Editing an antibody Fv against the peptide chaperone PqqD

This site asks a binder to handle several kinds of chemistry at once. An exposed strand offers backbone hydrogen bonds, the helices beside it present hydrophobic side chains, and around both lies a rim rich in arginine, with some acidic residues mixed in. The target was PqqD from Actinomycetes, a peptide chaperone in pyrroloquinoline quinone biosynthesis. Nothing here was measured experimentally; all structures and binding effects were computational predictions.

Target sequence: MDSTDRPRLARHVRMTFCRTRQRHILQRPETVVVLNGSGADILALCDGRHTVAEIVAELGARYGTVPGDEVRRFLTRLVARRCVELTHG

Starting Fv: VH: EVKLEESGGGLVQAGGSMKLSCVASGFTFSNYYMNWVRQSPEKGLEWVAEIQIKKDNYATHYAESVKGRFSISRDDSRSTVYLQMNNLRAEDTGIYYCTRNEQYIGEPFEYWGQGTSVTVSS VL: DIVLTQSPASLAVSPGQRATISCRPSESSESISISEVNWFQQKPGQPPKLLIYAASNLESGVPARFTGSGSGTDFSLNIHPMEEDDIAMYFCQQNDITSYTFGGGTKLEIK

Computed backbone of the complex, before any changes:
Amino acid sequence: MDSTDRPRLARHVRMTFCRTRQRHILQRPETVVVLNGSGADILALCDGRHTVAEIVAELGARYGTVPGDEVRRFLTRLVARRCVELTHG
Amino acid sequence: EVKLEESGGGLVQAGGSMKLSCVASGFTFSNYYMNWVRQSPEKGLEWVAEIQIKKDNYATHYAESVKGRFSISRDDSRSTVYLQMNNLRAEDTGIYYCTRNEQYIGEPFEYWGQGTSVTVSS
Amino acid sequence: DIVLTQSPASLAVSPGQRATISCRPSESSESISISEVNWFQQKPGQPPKLLIYAASNLESGVPARFTGSGSGTDFSLNIHPMEEDDIAMYFCQQNDITSYTFGGGTKLEIK
Repeated sequence: MDSTDRPRLARHVRMTFCRTRQRHILQRPETVVVLNGSGADILALCDGRHTVAEIVAELGARYGTVPGDEVRRFLTRLVARRCVELTHG
Repeated sequence: EVKLEESGGGLVQAGGSMKLSCVASGFTFSNYYMNWVRQSPEKGLEWVAEIQIKKDNYATHYAESVKGRFSISRDDSRSTVYLQMNNLRAEDTGIYYCTRNEQYIGEPFEYWGQGTSVTVSS
Repeated sequence: DIVLTQSPASLAVSPGQRATISCRPSESSESISISEVNWFQQKPGQPPKLLIYAASNLESGVPARFTGSGSGTDFSLNIHPMEEDDIAMYFCQQNDITSYTFGGGTKLEIK
């Protein structure tokens, strides 16, 4: 995953809060992915307009030091699960 | 390097209590959800309990088989997760592992400790 | 709650041959369906080690002879070619909305 990629949630994926688990989930028609910690905050910035570098910088401004390699790893895993798509011009 | 070390296991009488500890190193402990998973020859691997982080008010969840008897807690300043086990039963016998989830995805259990053995005698 | 049914309980495979392990999740009573399964290997005296996540994705450092496949209620782990280093217990695992569930395990041996 390149720092200039622009991630967004895939078309049929919705992020909702699950009261039973007390954390956010990503819903696809046939699967669910449970999010931990600040995973939902990362995905809230995944609008297809922010680059990965900009997302890391924004999270750093909000929370202090954020490991960019962990954010890229997270997004890469979600691309593999078809929950996130990359857009780039 | 991620490292998880469980301790506190041993032999205990049925109805008794025991507290397990798991000391973590090699990562920012306070950012990760932590779990206990146990293993016995009869039941295999069985998830026991989960504790979330400060952002989530340290929310906890338990397997039905241990609800009301076990309590998971954490001390972020010591990078340690605990499992308080009360009213122990023979079926609680097994190896207890602490595990760390992914930082942002609640699956899979990526790192495991070596485990601590718990034997509940009648 | 989900039950993960693994089969077979025990399997002996000759070196160089193919080992196939099945995992069948039960239907959940919840409206949201269950995530794809994960696969773990456990050698004697060691903790479980993640091999495959989300049905078919190989964990870093895991040999390519391990492959995962399947969807819905029918998942499998394939090992080809079988090597002596692969003698272990194998578990499937799945997240439910309310809990985490493991399969009963499959013991894999050299024939």

Numbering runs sequentially along each chain and follows no antibody scheme. In the starting model, CDR-H3 lay along the target strand at V34 and N36 and reached across to the helical residues I42, F74 and L78. Glutamates from both antibody chains met the target's R23, R73, R77 and R81. Each step was compared with the incumbent, meaning the best design up to that point.

Step 1 was heavy-chain E110Y, in CDR-H3, where the glutamate had formed salt bridges with target R73 and R77. The variant ranked worse and was dropped. It could not be placed reliably on the target, so the tyrosine's contacts were unknown. Removing a negative charge from beside these arginines was the likely cost.

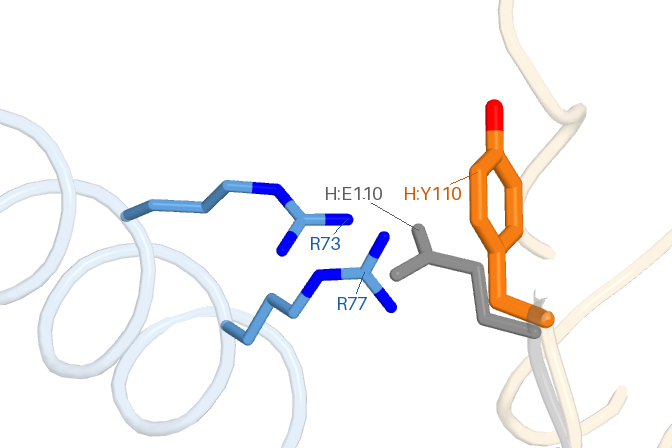
Heavy-chain E110Y overlaid on the incumbent's pose near target R73 and R77, with the old side chain gray, the new one orange and target residues blue. Throughout, dashed lines are the polar contacts of just the one model drawn; the text goes by what most predictions agree on, which may be fewer bonds.

Step 2 combined heavy-chain Q103M in CDR-H3 with light-chain S31D in CDR-L1. The glutamine had only grazed target N36, G37 and E70, and the serine had no lasting contact. The pair outperformed the start in silico and became the incumbent. The methionine rested against target P67 and E70, while the aspartate stayed off the target; light-chain E36 also gained a salt bridge with target R28. A flexible nonpolar chain plausibly suited the proline ring and the glutamate's methylenes, although the two edits were never separated.

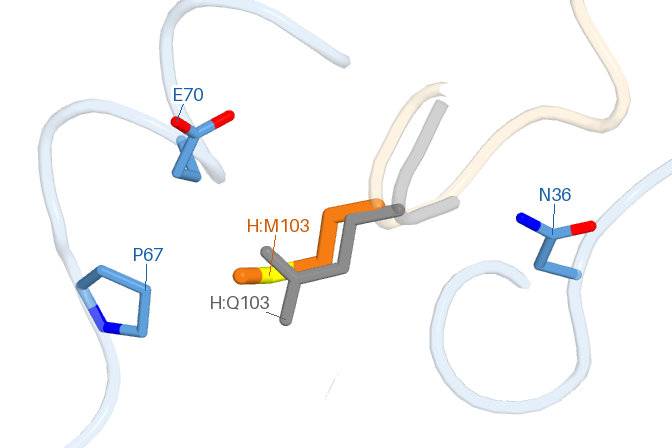
Heavy-chain Q103M with target N36, P67 and E70.

Step 3 tried heavy-chain Q52R in CDR-H2, replacing a glutamine that brushed target R23. Predicted affinity was lower, and the edit was not kept. The arginine lay against R23, bringing positive charges together with no new hydrogen bond in compensation. Heavy-chain Y32 gained contact with target E70, but heavy-chain M103 lost target P67 and heavy-chain Y104 lost target V71. Repulsion and a looser CDR-H3 fit may both have contributed.

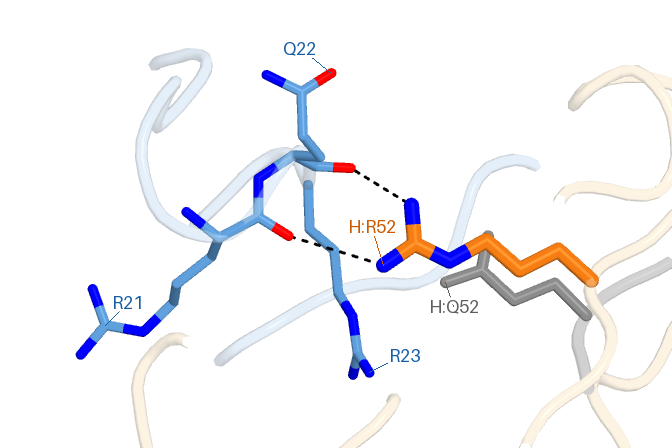
Heavy-chain Q52R with target R21, Q22 and R23.

Step 4 made the heavy-chain edits Y33F and Y104K. In CDR-H1, Y33 had leaned on target R23 and N36 and hydrogen-bonded to the backbone of G37. In CDR-H3, Y104 had paired its backbone with target N36 and nestled among S38, G39, I42, E70, V71 and F74. The variant ranked far worse and was discarded, with no dependable binding geometry. Putting a charged lysine into a partly hydrophobic pocket was the more obvious suspect, but the missing hydroxyl at heavy-chain position 33 could not be excluded.

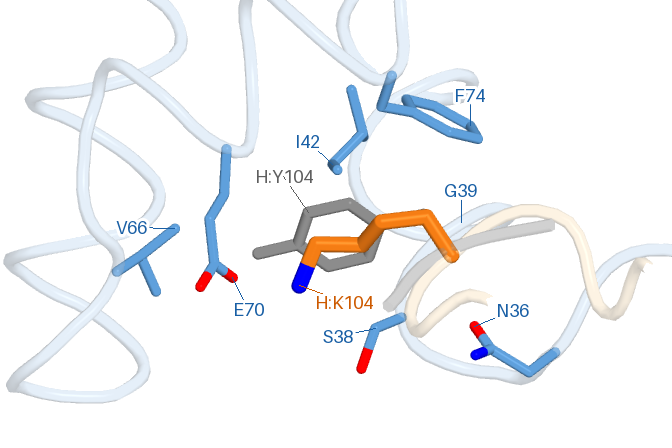
Heavy-chain Y104K with target N36, S38, G39, I42, V66, E70 and F74.

Step 5 brought two conservative light-chain edits, I32V in CDR-L1 and T98S in CDR-L3. The isoleucine had made no persistent contact, and the threonine had skimmed target T20 and R21. The ranking was essentially unchanged, so the incumbent stayed. The valine remained clear of the target and the serine just reached R21, as might be expected of peripheral positions. Light-chain E36 lost salt bridges with target R28 and R81 at no evident cost, suggesting that they mattered little.

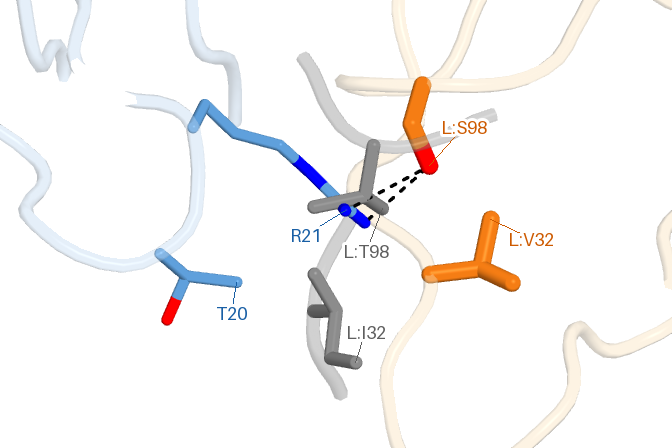
Light-chain T98S and I32V with target T20 and R21.

Step 6 paired heavy-chain Q52R with light-chain D96N in CDR-L3. The glutamine had been in slight contact with target R23, and the aspartate with target R21. Together the edits were predicted to stabilize the complex, and both were carried forward. The arginine still sat against R23, but this time it also hydrogen-bonded to the backbone of target R21 and Q22. The asparagine remained marginal, and light-chain N57 picked up target A80. Those backbone bonds may have offset the repulsion. Since Q52R alone had underperformed, the light-chain edit evidently mattered in this combination, though its own contacts did not explain how.

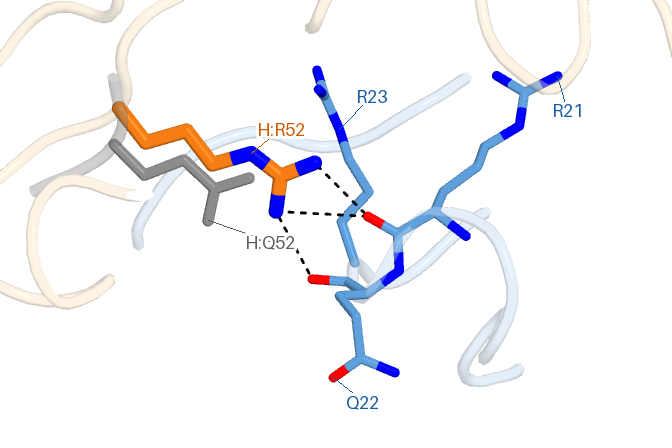
Heavy-chain Q52R, here accompanied by light-chain D96N, with target R21, Q22 and R23.

Step 7 introduced heavy-chain E50N and Y104R. E50, in CDR-H2, had held a salt bridge with target R23, and Y104 had occupied the pocket by target I42 and F74. This design underperformed badly in silico and was set aside. No trustworthy pose emerged. It gave up both a charge pair and the aromatic ring while making the antibody more positive against an arginine-rich face, and either edit could have been responsible.

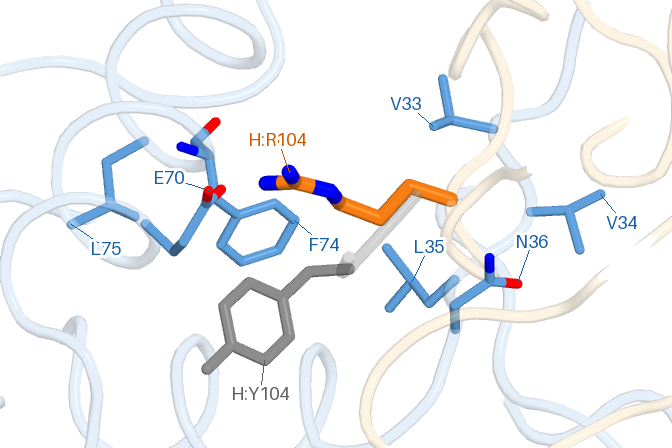
Heavy-chain Y104R overlaid on the incumbent's pose, with target V33, V34, L35, N36, E70, F74 and L75.

Step 8 was the single edit heavy-chain N101D, at a CDR-H3 asparagine that had scarcely reached target N36. The modelled interaction got stronger, making this the new incumbent. The aspartate formed a hydrogen bond with N36. A carboxylate is a better acceptor than an amide of similar size, and its charge probably suited the basic surroundings too. The gain came even though heavy-chain E110 lost its salt bridge with target R77.

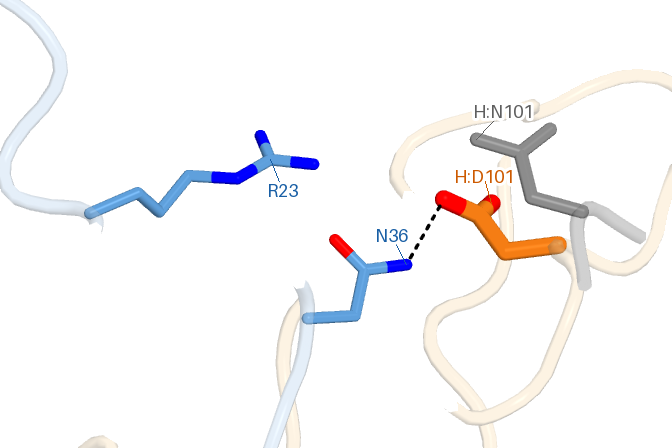
Heavy-chain N101D with target R23 and N36.

Step 9 tested heavy-chain Y104H alone, at the tyrosine that spanned the pocket from target S38 and G39 to E70, V71 and F74. Predicted affinity was much lower, and the tyrosine stayed. Histidine preserved the backbone pairing with target N36, still touched S38, G39, I42 and F74, and even added a hydrogen bond to S38. However, it no longer reached E70 or V71. The smaller, more polar ring apparently left the pocket underfilled, and the extra hydrogen bond did not make up for that.

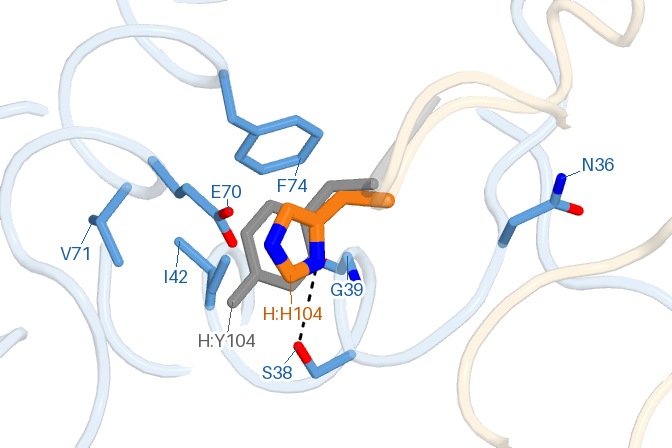
Heavy-chain Y104H with target N36, S38, G39, I42, E70, V71 and F74.

Step 10 changed the neighbours on either side, with heavy-chain M103T and I105L. The methionine had covered target P67 and E70; the isoleucine had contacted target F74 and L78, with its backbone bonded to N36. The result ranked worse and was not retained. Threonine traded the nonpolar contacts for a hydrogen bond to E70. Leucine kept the backbone bond and F74 but shifted from L78 to R77, which heavy-chain E102 no longer lay against. Reduced hydrophobic contact was a reasonable explanation, without saying which edit cost more.

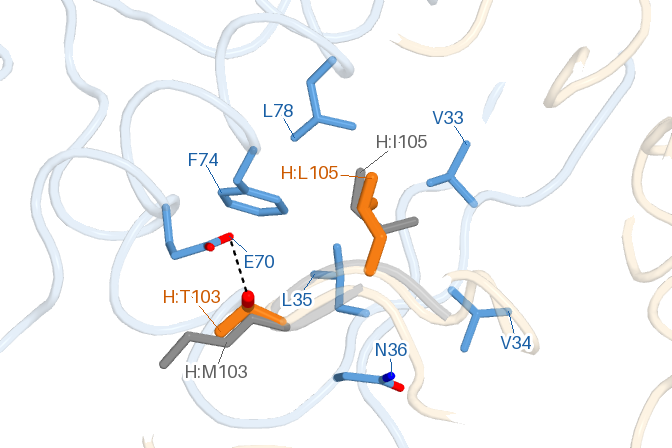
Heavy-chain I105L and M103T with target V33, V34, L35, N36, E70, F74 and L78.

Step 11 was heavy-chain Y104D, again replacing the ring held among target I42, E70, V71 and F74. It was predicted to destabilize the complex severely and was rejected. The model gave no credible placement. Aspartate would have left most of the pocket empty and put a negative charge near target E70, so the arginines around the site were no reason to expect an acid to fit here.

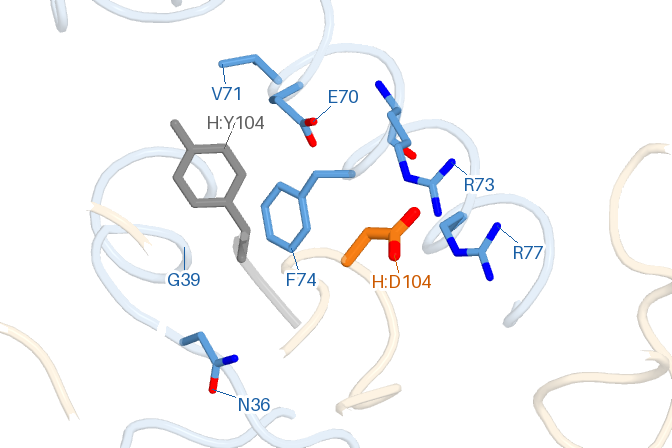
Heavy-chain Y104D overlaid on the incumbent's pose, with target N36, G39, E70, V71, R73, F74 and R77.

Step 12 made heavy-chain Y33T, removing the ring that lay against target R23 and N36 and hydrogen-bonded to the G37 backbone. Predicted affinity hardly moved, and the incumbent remained. Threonine made only glancing contact with R23 and N36, while heavy-chain E110 regained target R77. This tyrosine therefore seemed dispensable despite its well-formed contacts, which indirectly strengthened the case against Y104K in step 4.

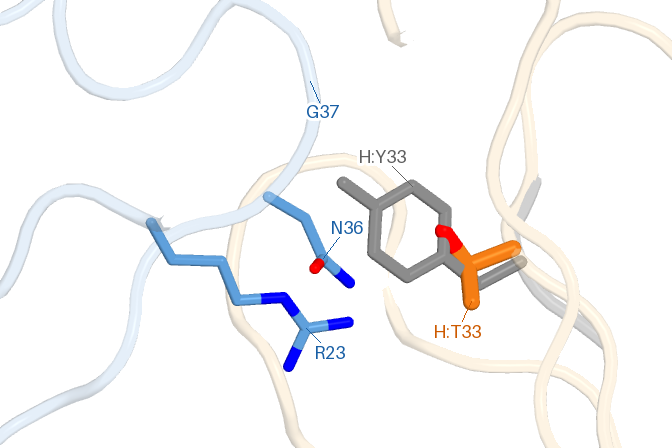
Heavy-chain Y33T with target R23, N36 and G37.

Step 13 tried heavy-chain D101W, at the aspartate hydrogen-bonded to target N36. The modelled interaction got much weaker, so the edit was dropped. Tryptophan lost that bond and pressed against target R23. Heavy-chain Y33 and E50 both lost R23, and heavy-chain R52 lost its bond to the target's R21 backbone. New contacts appeared with target T31, V33 and R77, but the bulky ring had probably disrupted a more valuable polar network.

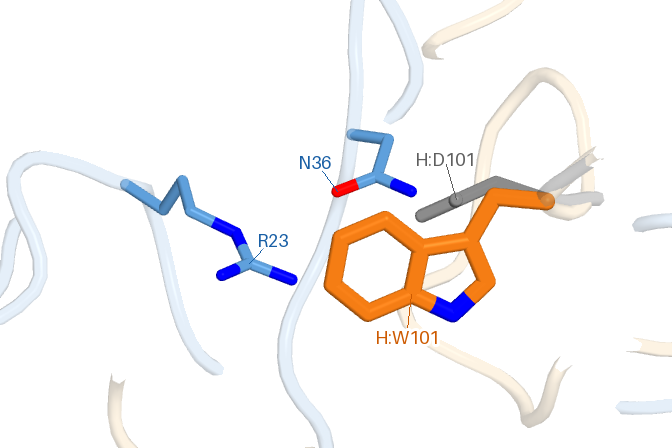
Heavy-chain D101W with target R23 and N36.

Step 14 combined heavy-chain E107Q with the light-chain reversion N96D. The CDR-H3 glutamate had lain along target R81 and formed a salt bridge with it, while the asparagine had just grazed target R21. The variant underperformed the incumbent in silico and was not adopted. Glutamine touched R77 and R81 only faintly, and the aspartate had no stable contact. Losing the salt bridge was a plausible cause, but the reversion also recreated the pairing of heavy-chain R52 with light-chain D96 that had fared poorly in step 3.

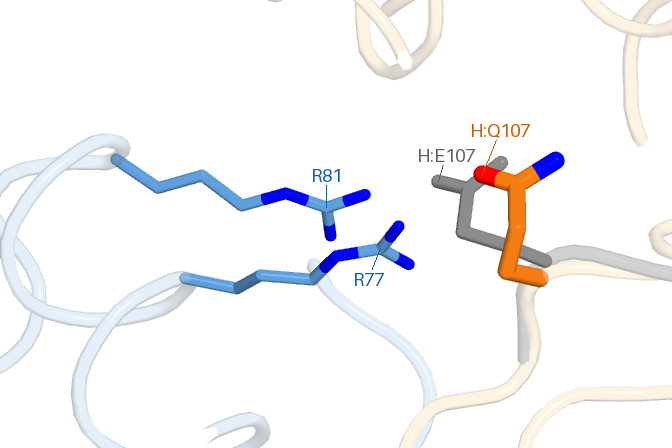
Heavy-chain E107Q with target R77 and R81.

Step 15 made heavy-chain D101I and G106D. The aspartate had bonded to target N36, and the CDR-H3 glycine had paired backbone to backbone with target V34. The design ranked far worse, leaving the incumbent in place. Isoleucine made no sustained contact. The new aspartate kept the backbone pairing, touched V34 and formed a salt bridge with target R23, which looked favourable in isolation. The lost N36 bond, or strain from giving the glycine position a side chain, may have outweighed it; the step could not distinguish them.

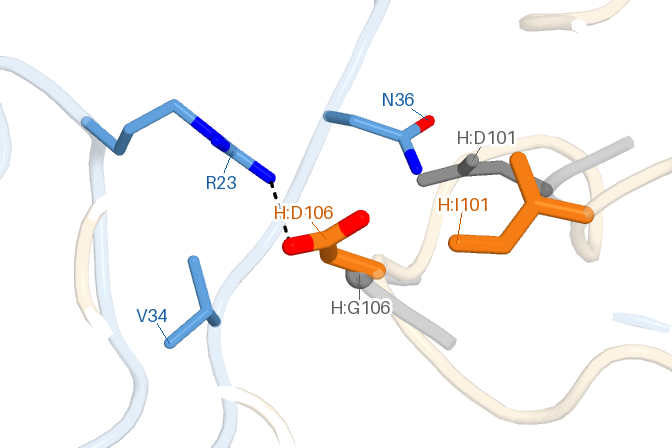
Heavy-chain G106D and D101I with target R23, V34 and N36.

The best design overall was the one from step 8, carrying heavy-chain Q52R, N101D and Q103M with light-chain S31D and D96N. It ranked far better than the start, and its interface was predicted with confidence.

Final Fv: VH: EVKLEESGGGLVQAGGSMKLSCVASGFTFSNYYMNWVRQSPEKGLEWVAEIRIKKDNYATHYAESVKGRFSISRDDSRSTVYLQMNNLRAEDTGIYYCTRDEMYIGEPFEYWGQGTSVTVSS VL: DIVLTQSPASLAVSPGQRATISCRPSESSEDISISEVNWFQQKPGQPPKLLIYAASNLESGVPARFTGSGSGTDFSLNIHPMEEDDIAMYFCQQNNITSYTFGGGTKLEIK

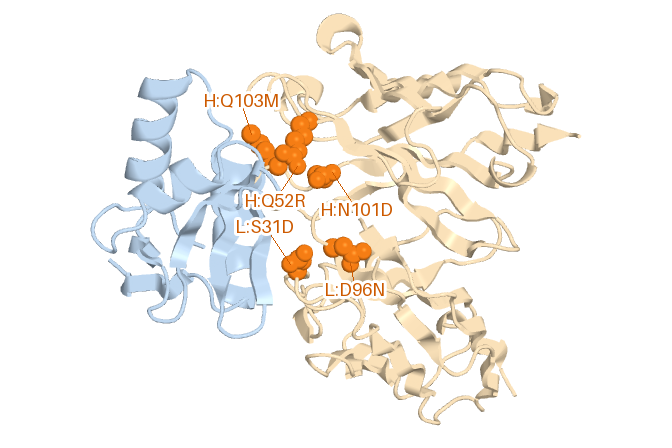
The whole final complex, with the target pale blue, the antibody pale orange and side chains that differ from the start as orange spheres.

The predictions favored an interface carried by CDR-H3, with its backbone bonded to the target strand at V34 and N36. The clearest preference was for tyrosine at heavy-chain position 104, filling the pocket by target I42, E70, V71 and F74; every design with a smaller or charged residue there ranked far worse. Heavy-chain position 101 favored a small acceptor for target N36, with aspartate ahead of asparagine and bulky hydrophobic residues best avoided. Evidence from paired edits more tentatively supported keeping heavy-chain M103 against target P67, I105 against target F74 and L78, and G106 at the strand.

Around that core, the predictions favored retaining acids opposite the target's arginines: heavy-chain E110 at R73 and, less certainly, heavy-chain E50 at R23 and E107 at R81. Arginine at heavy-chain position 52 helped only in the company of light-chain N96, when it reached the target backbone. Heavy-chain position 33 and light-chain positions 32 and 98 tolerated the smaller residues tried. The main thing to avoid was giving up pocket filling or the N36 hydrogen bond for a new contact nearby, a trade that never improved predicted binding.